The target is integration host factor subunit beta from Candidatus Firestonebacteria: MVRSDIVKKVAKETGLSAKDTEKIVDIILESVVDYVQKGNKLELRGFGTFMVKQRAGRIARNLKTNEDLPLPSRKVIYFKAGKELKNIRKEEK

The starting design is a 67-residue minibinder: DEEGEGDSPSFREAVNIISSRVLDFVREIKKSAGESGEVSKKMKKRVRKAVRSALKMLTKSFAKANQ

In silico complex, binder last:
Amino acid sequence: MVRSDIVKKVAKETGLSAKDTEKIVDIILESVVDYVQKGNKLELRGFGTFMVKQRAGRIARNLKTNEDLPLPSRKVIYFKAGKELKNIRKEEK
Amino acid sequence: DEEGEGDSPSFREAVNIISSRVLDFVREIKKSAGESGEVSKKMKKRVRKAVRSALKMLTKSFAKANQ
């Protein structure tokens, strides 16, 4: 959905074949993930910032068996909405 | 109001890095087709514009998904 919309836009702007454009879009998407995962921020004025957060590991308890279940730490992509985007969220659609 | 220059320094840097990666792929496509692998200045500008557009579309889509 988002990928296909991006493919159409990039194909129009570059004039490349659909097949080549799909590979270019894959490169773009993976590069965004890499950029954010290195601790960089991808900030867009008025919308927000993408960043990576380390989620701490924890131990959960199974209440039926009373056994502990360890959950390892992991990295997650976090989006912090800007003030303008939060106002848009209040307007339903 | 700033027209066309609402981009932060980090966004511009990301566009530059990603555009470079895309251009490397474009050069490989041209070489595989038996061409010189040289990319025109016009194509470089179009790639950069396309990368910028793609990043803005991703941000809007991600904001929508977080609602």
């Amino acid at each position: 959905m988002v990928r296909s919309d991006i493919v159409k836009k990039v194909a129009k702007e570059t004039g490349l074949s659909a097949k080549d454009t799909e590979k270019i879009v894959d490169i773009i998407l993976e590069s965004v993930v890499d950029y954010v995962q290195k601790g960089n921020k991808l900030e867009l004025r008025g919308f927000g910032t993408f960043m990576v957060k380390q989620r701490a590991g924890r131990i959960a308890r199974n209440l039926k068996t009373n056994e502990d279940l360890p959950l390892p730490s992991r990295k997650v992509i976090y989006f912090k909405a800007g003030k303008e985007l939060k106002n848009i969220r209040k307007e339903e659609k | 109001d700033e027209e066309g220059e609402g981009d932060s320094p980090s966004f511009r840097e990301a566009v530059n890095i990603i555009s470079s990666r895309v251009l490397d792929f474009v050069r490989e496509i041209k070489k595989s087709a038996g061409e010189s692998g040289e990319v025109s200045k016009k194509m470089k500008k179009r790639v950069r514009k396309a990368v910028r557009s793609a990043l803005k579309m991703l941000t809007k889509s991600f904001a929508k998904a977080n609602q």

The site combines a helical surface of the target, including Ile24, Ile28 and Tyr35, with strands bearing the hydrophobic Leu42, Leu44, Phe47, Phe50 and Phe79. The binder meets it with two helices and a leading loop. All structures and binding changes here are computed predictions, not measurements. Every mutation is in the binder, and each design is built on the best design so far and compared with it.

The first design is Ile29→Leu + Ala50→Leu + Leu55→Asn. Ile29 rests on target Asp20, Ala50 meets target Val10 and Glu13, and Leu55 grazes target Ile28, Val32 and Leu44. Introducing these mutations is predicted to lower binding sharply. The binder can no longer be placed reliably, so there are no contacts to explain the loss.

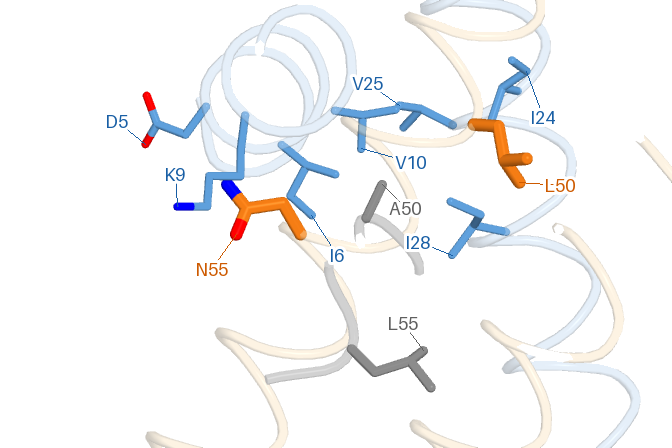
Ala50→Leu and Leu55→Asn are overlaid on the earlier pose near target Val10 and Ile28, with old side chains gray, new ones orange and target residues blue. These views use one predicted model apiece and draw its polar contacts as dashes; some don't hold up in repeat predictions, and the text doesn't count them.

Lys42→Leu + Thr59→Ile + Phe62→Tyr changes the second helix. Lys42 has no stable partner, Thr59 lies against target Leu44, Phe47 and Phe50, and Phe62 against target Phe50 and Phe79. The result is predicted to be a much tighter binder than the start, and all three mutations carry forward. Ile59 reaches target Leu42, Leu44, Phe50 and Phe79, Tyr62 keeps the old ring's partners, and binder Leu42 stays off the interface. Replacing a polar threonine with isoleucine plausibly suits this greasy patch, though no mutation is tested alone.

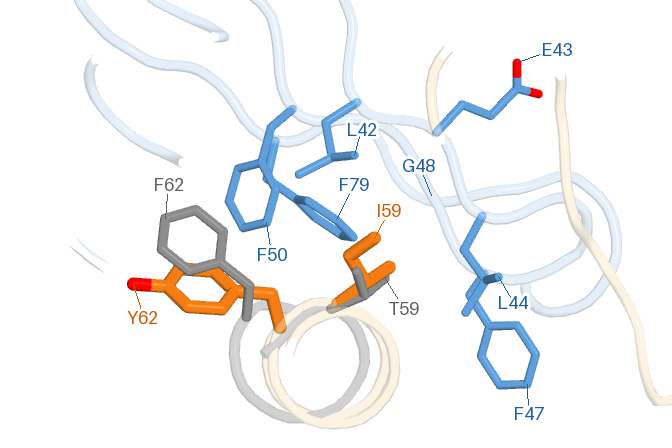
Thr59→Ile and Phe62→Tyr appear with target Leu42, Leu44, Phe50 and Phe79.

In Phe11→Met + Lys56→Met + Tyr62→Lys, the outgoing Phe11 covers target Leu42, Glu43 and Leu44, Lys56 touches target Leu44, and Tyr62 meets target Phe50 and Phe79. With these mutations, the binder is expected to bind less tightly. Met11 loses target Glu43, but the other partners remain. Flexible chains may cover this surface less well than the two rings they replace.

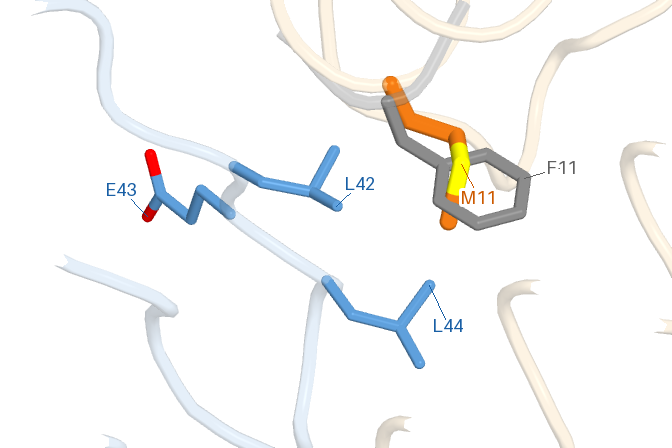
Phe11→Met is shown beside target Leu42, Glu43 and Leu44.

Ser8→Thr + Glu13→Asn + Lys49→Arg alters polar residues. Loop residue Ser8 hydrogen-bonds to the backbone of target Glu43, binder Glu13 bonds to target Tyr35, and Lys49 leans on the target's own Glu13. This variant's predicted affinity is higher, making it the best design so far. Both hydrogen bonds survive, Arg49 keeps the same partner, and Thr8 also touches target Arg45. Threonine's extra methyl may help seat the loop, but the three mutations share the credit and go forward together.

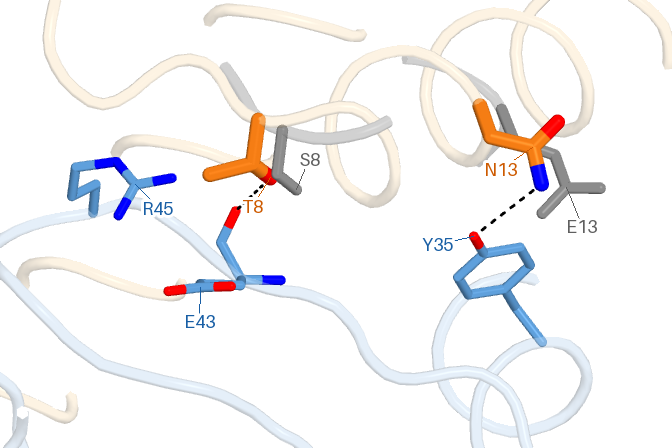
Ser8→Thr and Glu13→Asn appear with target Tyr35, Glu43 and Arg45.

Next comes Glu5→Gln + Phe11→Ile + Leu55→Tyr. Glu5 skims target Leu44 and Phe47, Phe11 sits on target Leu44, and Leu55 brushes target Ile28, Val32 and Leu42. Introducing the set is predicted to lower binding greatly. Ile11 touches target Glu43 and Leu44, and Tyr55 meets target Leu42, but the backbone hydrogen bond between binder Gly6 and target Arg45 disappears. The altered shapes may nudge the loop out of place.

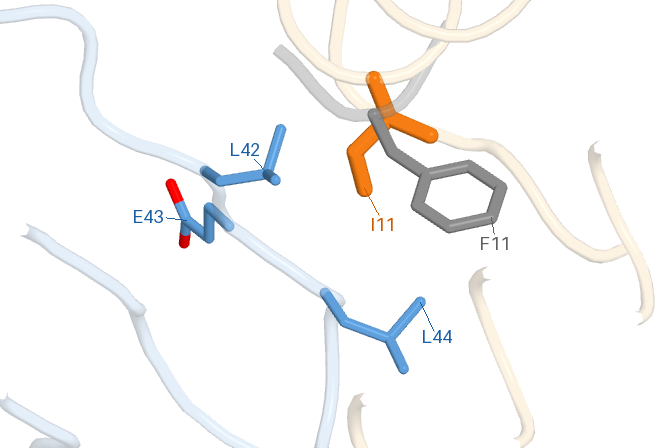
Phe11→Ile is drawn next to target Leu42, Glu43 and Leu44.

Met43→Ser + Lys56→Met + Lys60→Ala replaces a methionine grazing target Thr14 and Leu16, and two lysines lying on target Leu44, with Lys60 also on target Phe47. The result is modelled as a far looser binder. None of the new residues holds a steady contact, and binder Gly6 again loses its bond. Lysine's long hydrocarbon stem probably offers packing at position 60 that alanine cannot.

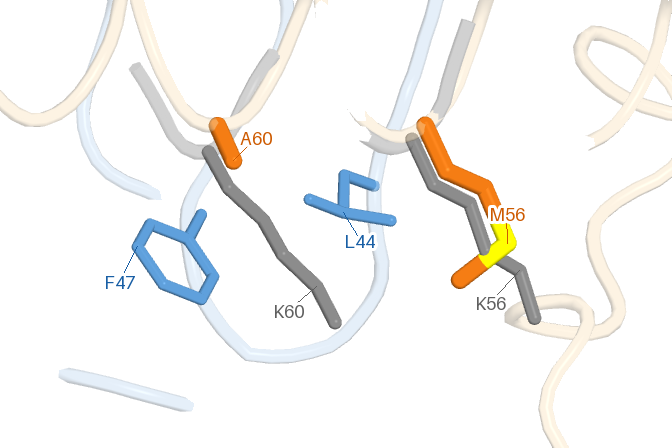
Lys60→Ala and Lys56→Met are shown with target Leu44 and Phe47.

Val51→Ala + Met57→Arg + Tyr62→Pro also concerns the second helix. Val51 touches target Ile28, Met57 spans target Asp5, Ile6 and Lys9, and Tyr62 meets target Phe50 and Phe79. With these mutations, the binder is predicted to bind much less tightly. Arg57 gains a salt bridge to target Asp5, but Ala51 hardly reaches its partner and Pro62 loses target Phe50. Thinner packing and proline's tendency to disrupt helices likely outweigh the new charge pair.

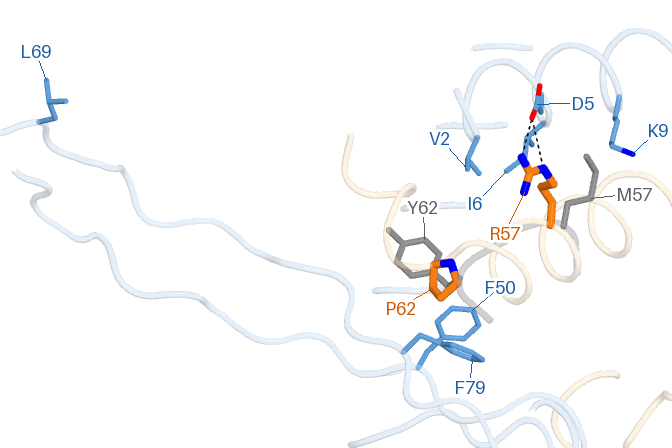
Met57→Arg and Tyr62→Pro appear with target Asp5, Ile6, Phe50 and Phe79.

In Ile29→Leu + Lys60→Arg + Tyr62→Gln, Ile29 starts on target Asp20, Lys60 on target Leu44 and Phe47, and Tyr62 on target Phe50 and Phe79. Computed affinity is far lower than for the best design so far. Leu29 and Gln62 keep those partners, while Arg60 lets go of target Leu44. Binder Phe11 also loses that leucine, and Ile59 loses target Phe79, suggesting a poorer fit across the strands.

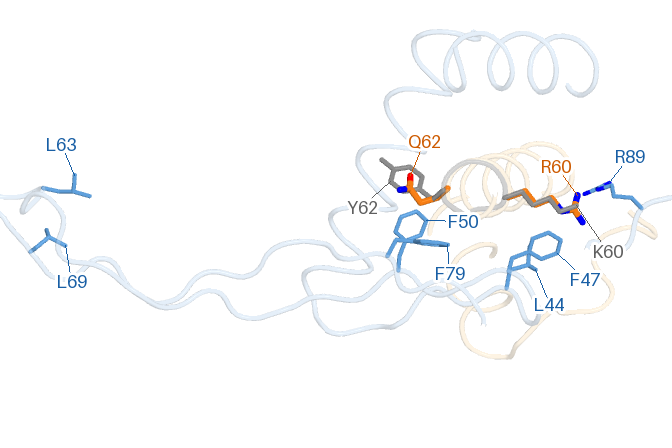
Tyr62→Gln and Lys60→Arg are drawn with target Leu44, Phe47, Phe50 and Phe79.

Ala14→Val + Ile18→Thr + Tyr62→Trp involves both helices. Ala14 faces target Tyr35, Ile18 covers target Ile28, Ser31 and Val32, and Tyr62 sits on its two target phenylalanines. Introducing these mutations is expected to lower binding substantially. Val14 adds target Leu42 and Thr18 hydrogen-bonds to target Ser31, while Trp62 trades target Phe79 for Val32, Val33 and Ile77. Binder Ser10 and Asn13 lose their bonds to target Tyr35, so the bulkier residues may be forcing a different seating.

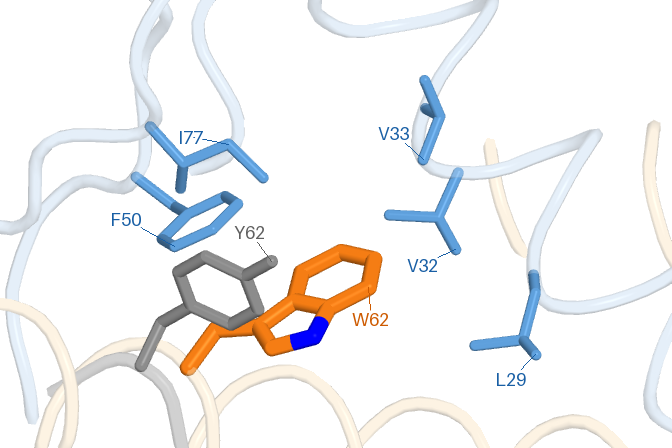
Tyr62→Trp is shown among target Val32, Val33, Phe50 and Ile77, with the old binder overlaid on the new pose.

For Glu5→Lys + Ser61→Leu + Ala65→Trp, the existing contacts are sparse: Glu5 skims target Leu44 and Phe47, Ser61 touches target Val2, and Ala65 has no regular partner. The resulting binder is predicted to be much looser. Leu61 stays on target Val2, and neither Lys5 nor Trp65 finds a steady contact. Binder Leu58 shifts from target Val32 and Phe50 toward Ile6, hinting that added bulk disturbs nearby packing.

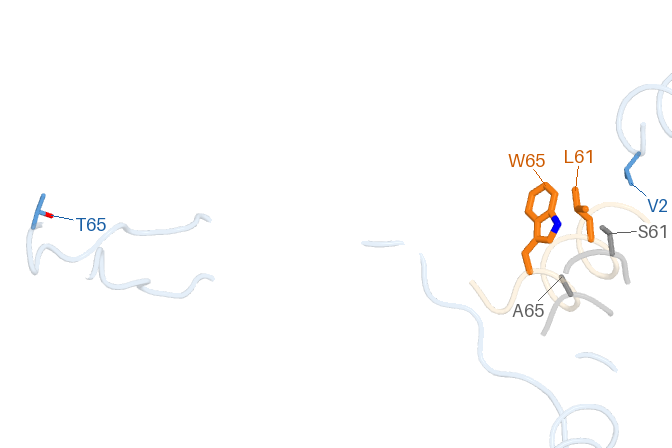
Ser61→Leu and Ala65→Trp appear with target Val2 and Thr65.

Glu5→Val + Val26→Ala + Asn66→Phe changes residues on the fringe, with Glu5 just reaching target Leu44 and Phe47, Val26 target Leu16 and Ile24, and Asn66 target Phe79 and Ala81. With this set, the modelled binder holds less tightly. Phe66 settles onto both of its neighbours, while Val5 and Ala26 drop out of contact. These small changes do not readily explain the decline.

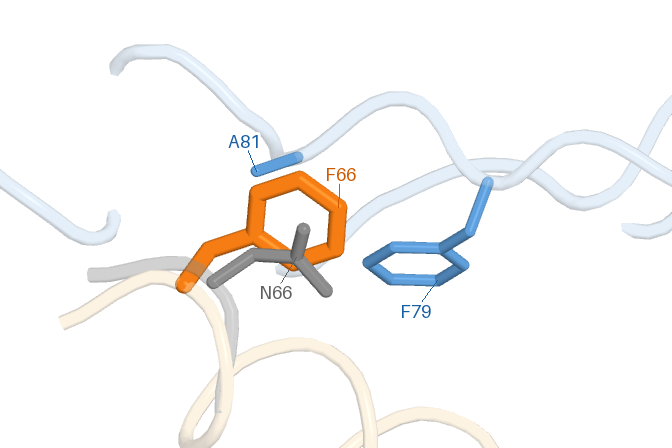
Asn66→Phe is drawn beside target Phe79 and Ala81.

In Ile17→Leu + Ile59→Leu + Lys60→Asp, Ile17 begins on target Tyr35, Ile59 amid the hydrophobic strand residues, and Lys60 on target Leu44 and Phe47. This variant's predicted affinity is much lower. Leu17 keeps its partner, but Leu59 loses target Leu42, Asp60 only grazes target Phe47, and binder Gly6 loses its backbone bond. A short, charged aspartate is probably a poor match for this oily surface, and branching at position 59 may matter too.

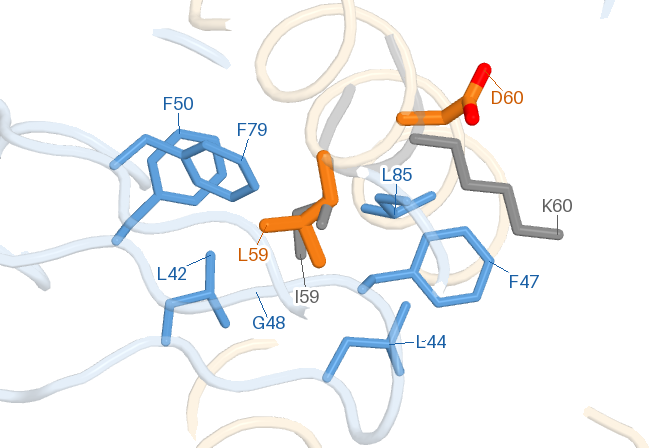
Ile59→Leu and Lys60→Asp are shown with target Leu42, Leu44, Phe47 and Phe50.

Ala50→Pro + Ala63→Gln + Asn66→Leu follows. Ala50 sits against target Val10, Ala63 against target Phe47 and Phe79, and Asn66 near target Phe79 and Ala81. Introducing the three is predicted to lower binding steeply. No trustworthy bound arrangement emerges, so the cause is uncertain, though a proline within the second helix could distort it.

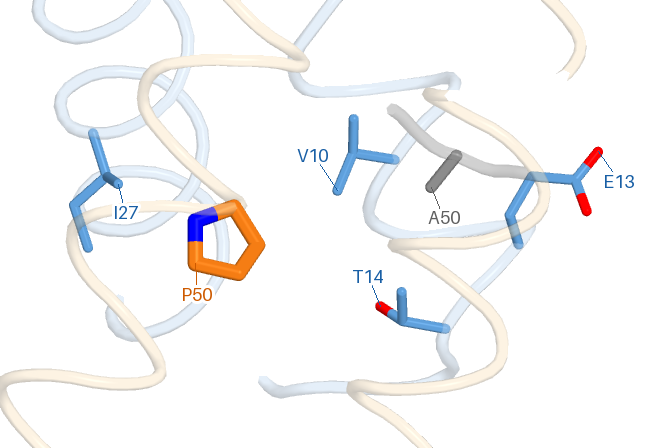
Ala50→Pro is overlaid on the earlier pose near target Val10, Glu13, Thr14 and Ile27.

With Leu55→Met + Tyr62→Leu + Ala63→Ile, the residues replaced are Leu55, loosely touching target Ile28, Val32 and Leu42, and Tyr62 and Ala63, which together cover target Phe47, Phe50 and Phe79. The result is computed to be a far looser binder. Met55 engages target Val32 and Leu42, and Ile63 keeps alanine's partners, but Leu62 and binder Ile59 both lose target Phe79. Removing the ring while enlarging its neighbour may spoil the fit there.

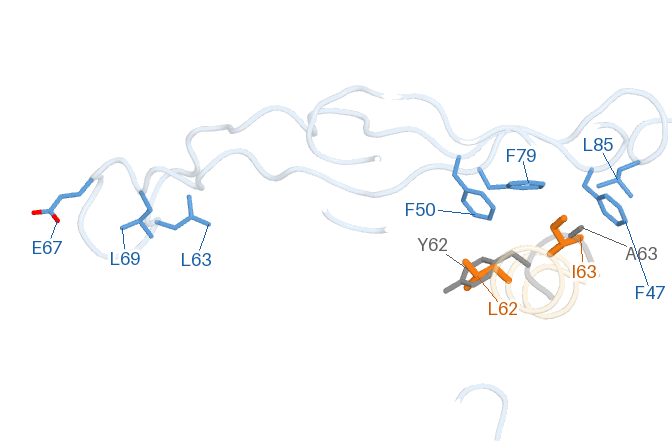
Ala63→Ile and Tyr62→Leu appear with target Phe47, Phe50 and Phe79.

In Met43→Tyr + Ala54→Asn + Leu55→Gly, Met43 starts out brushing target Thr14 and Leu16, while Ala54 rests on target Ile28 and Leu55 lightly touches the same region. With these mutations, the binder is expected to bind far less tightly. Its placement is too uncertain to read contacts from. Asparagine and glycine both favor helices less than the residues they replace, which could contribute.

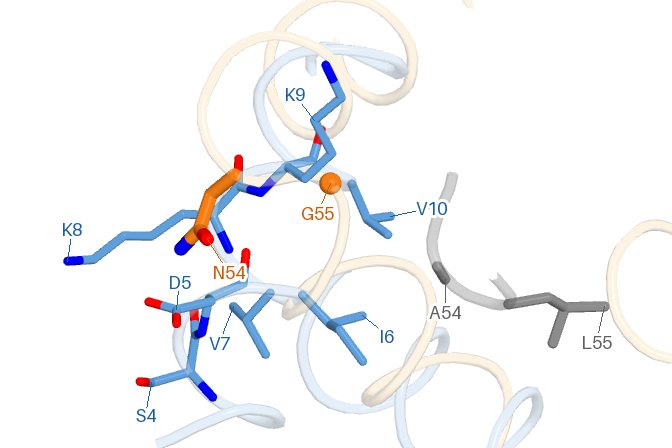
Leu55→Gly and Ala54→Asn are overlaid on the earlier pose, with target Ser4 through Val10.

Thr8→Lys + Val51→Leu + Ile59→Ala spans the loop and second helix. Thr8 bonds to the backbone of target Glu43, Val51 touches target Ile28, and Ile59 bridges target Leu42, Leu44, Phe50 and Phe79. Predicted affinity for this variant is far lower. Leu51 keeps its partner, but Lys8 and binder Gly6 lose their hydrogen bonds, and Ala59 no longer reaches either target leucine. A looser loop and an underfilled hydrophobic patch are both plausible causes.

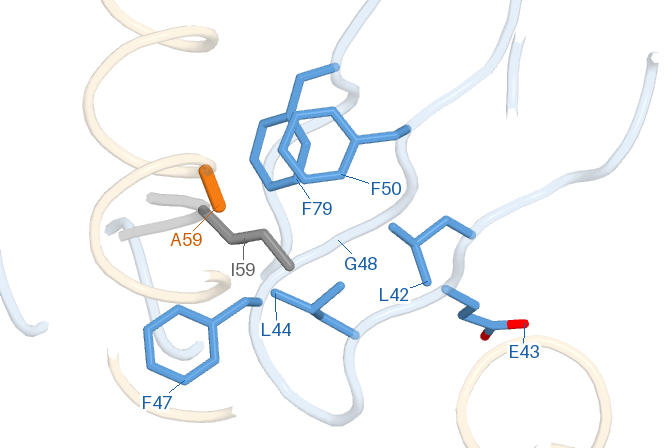
Ile59→Ala is drawn with target Leu42, Leu44, Phe50 and Phe79.

Lys56→His + Tyr62→Met + Gln67→Arg replaces a lysine on target Leu44, the tyrosine on target Phe50 and Phe79, and a terminal residue with no fixed partner. Introducing these mutations is predicted to lower binding heavily. His56 retains its contact and Arg67 finds none, while Met62 and binder Ile59 lose target Phe79. This again suggests that the tyrosine helps position its neighbours.

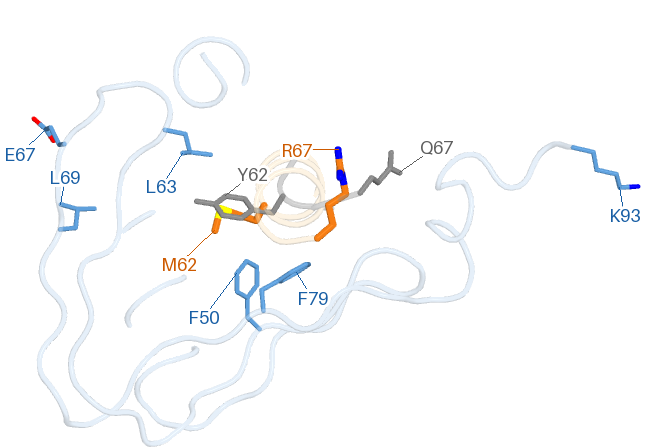
Tyr62→Met and Gln67→Arg are shown with target Phe50, Phe79 and Lys93.

The best design overall is the fourth, which carries Ser8→Thr + Glu13→Asn + Lys42→Leu + Lys49→Arg + Thr59→Ile + Phe62→Tyr and is predicted to bind far more tightly than the start: DEEGEGDTPSFRNAVNIISSRVLDFVREIKKSAGESGEVSKLMKKRVRRAVRSALKMLIKSYAKANQ

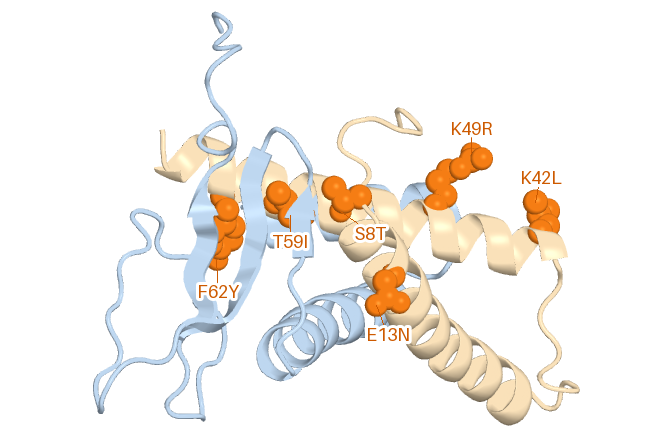
The final complex has the target in pale blue and the binder in pale orange, with side chains that differ from the start as orange spheres.

Because mutations came in groups, lessons about single positions are inferences. The predictions favor a second helix fitted closely to the target's hydrophobic strands: isoleucine at binder position 59, lysine's long stem at 60, tyrosine at 62 and a small alanine at 63. Every design replacing Tyr62 is predicted to bind less well, although the one with lysine suffers least, so hydrophobicity alone does not explain that position.

They also favor a loop hydrogen-bonded to the target's backbone, through binder Gly6, Thr8 and Ser10, with binder Phe11 alongside on target Leu44. On the target's helices, the best design keeps binder Asn13 bonded to target Tyr35, binder Arg21 paired with target Asp34, and the nonpolar binder residues Ile18, Val51 and Ala54 around target Ile28.

The predictions disfavor designs that put proline or glycine in the second helix, shorten positions 59 or 60, or add bulk around positions 61 to 66. A new salt bridge or ring contact is no guarantee of tighter predicted binding, so the thing to check is whether the strand packing and the loop's hydrogen bonds survive.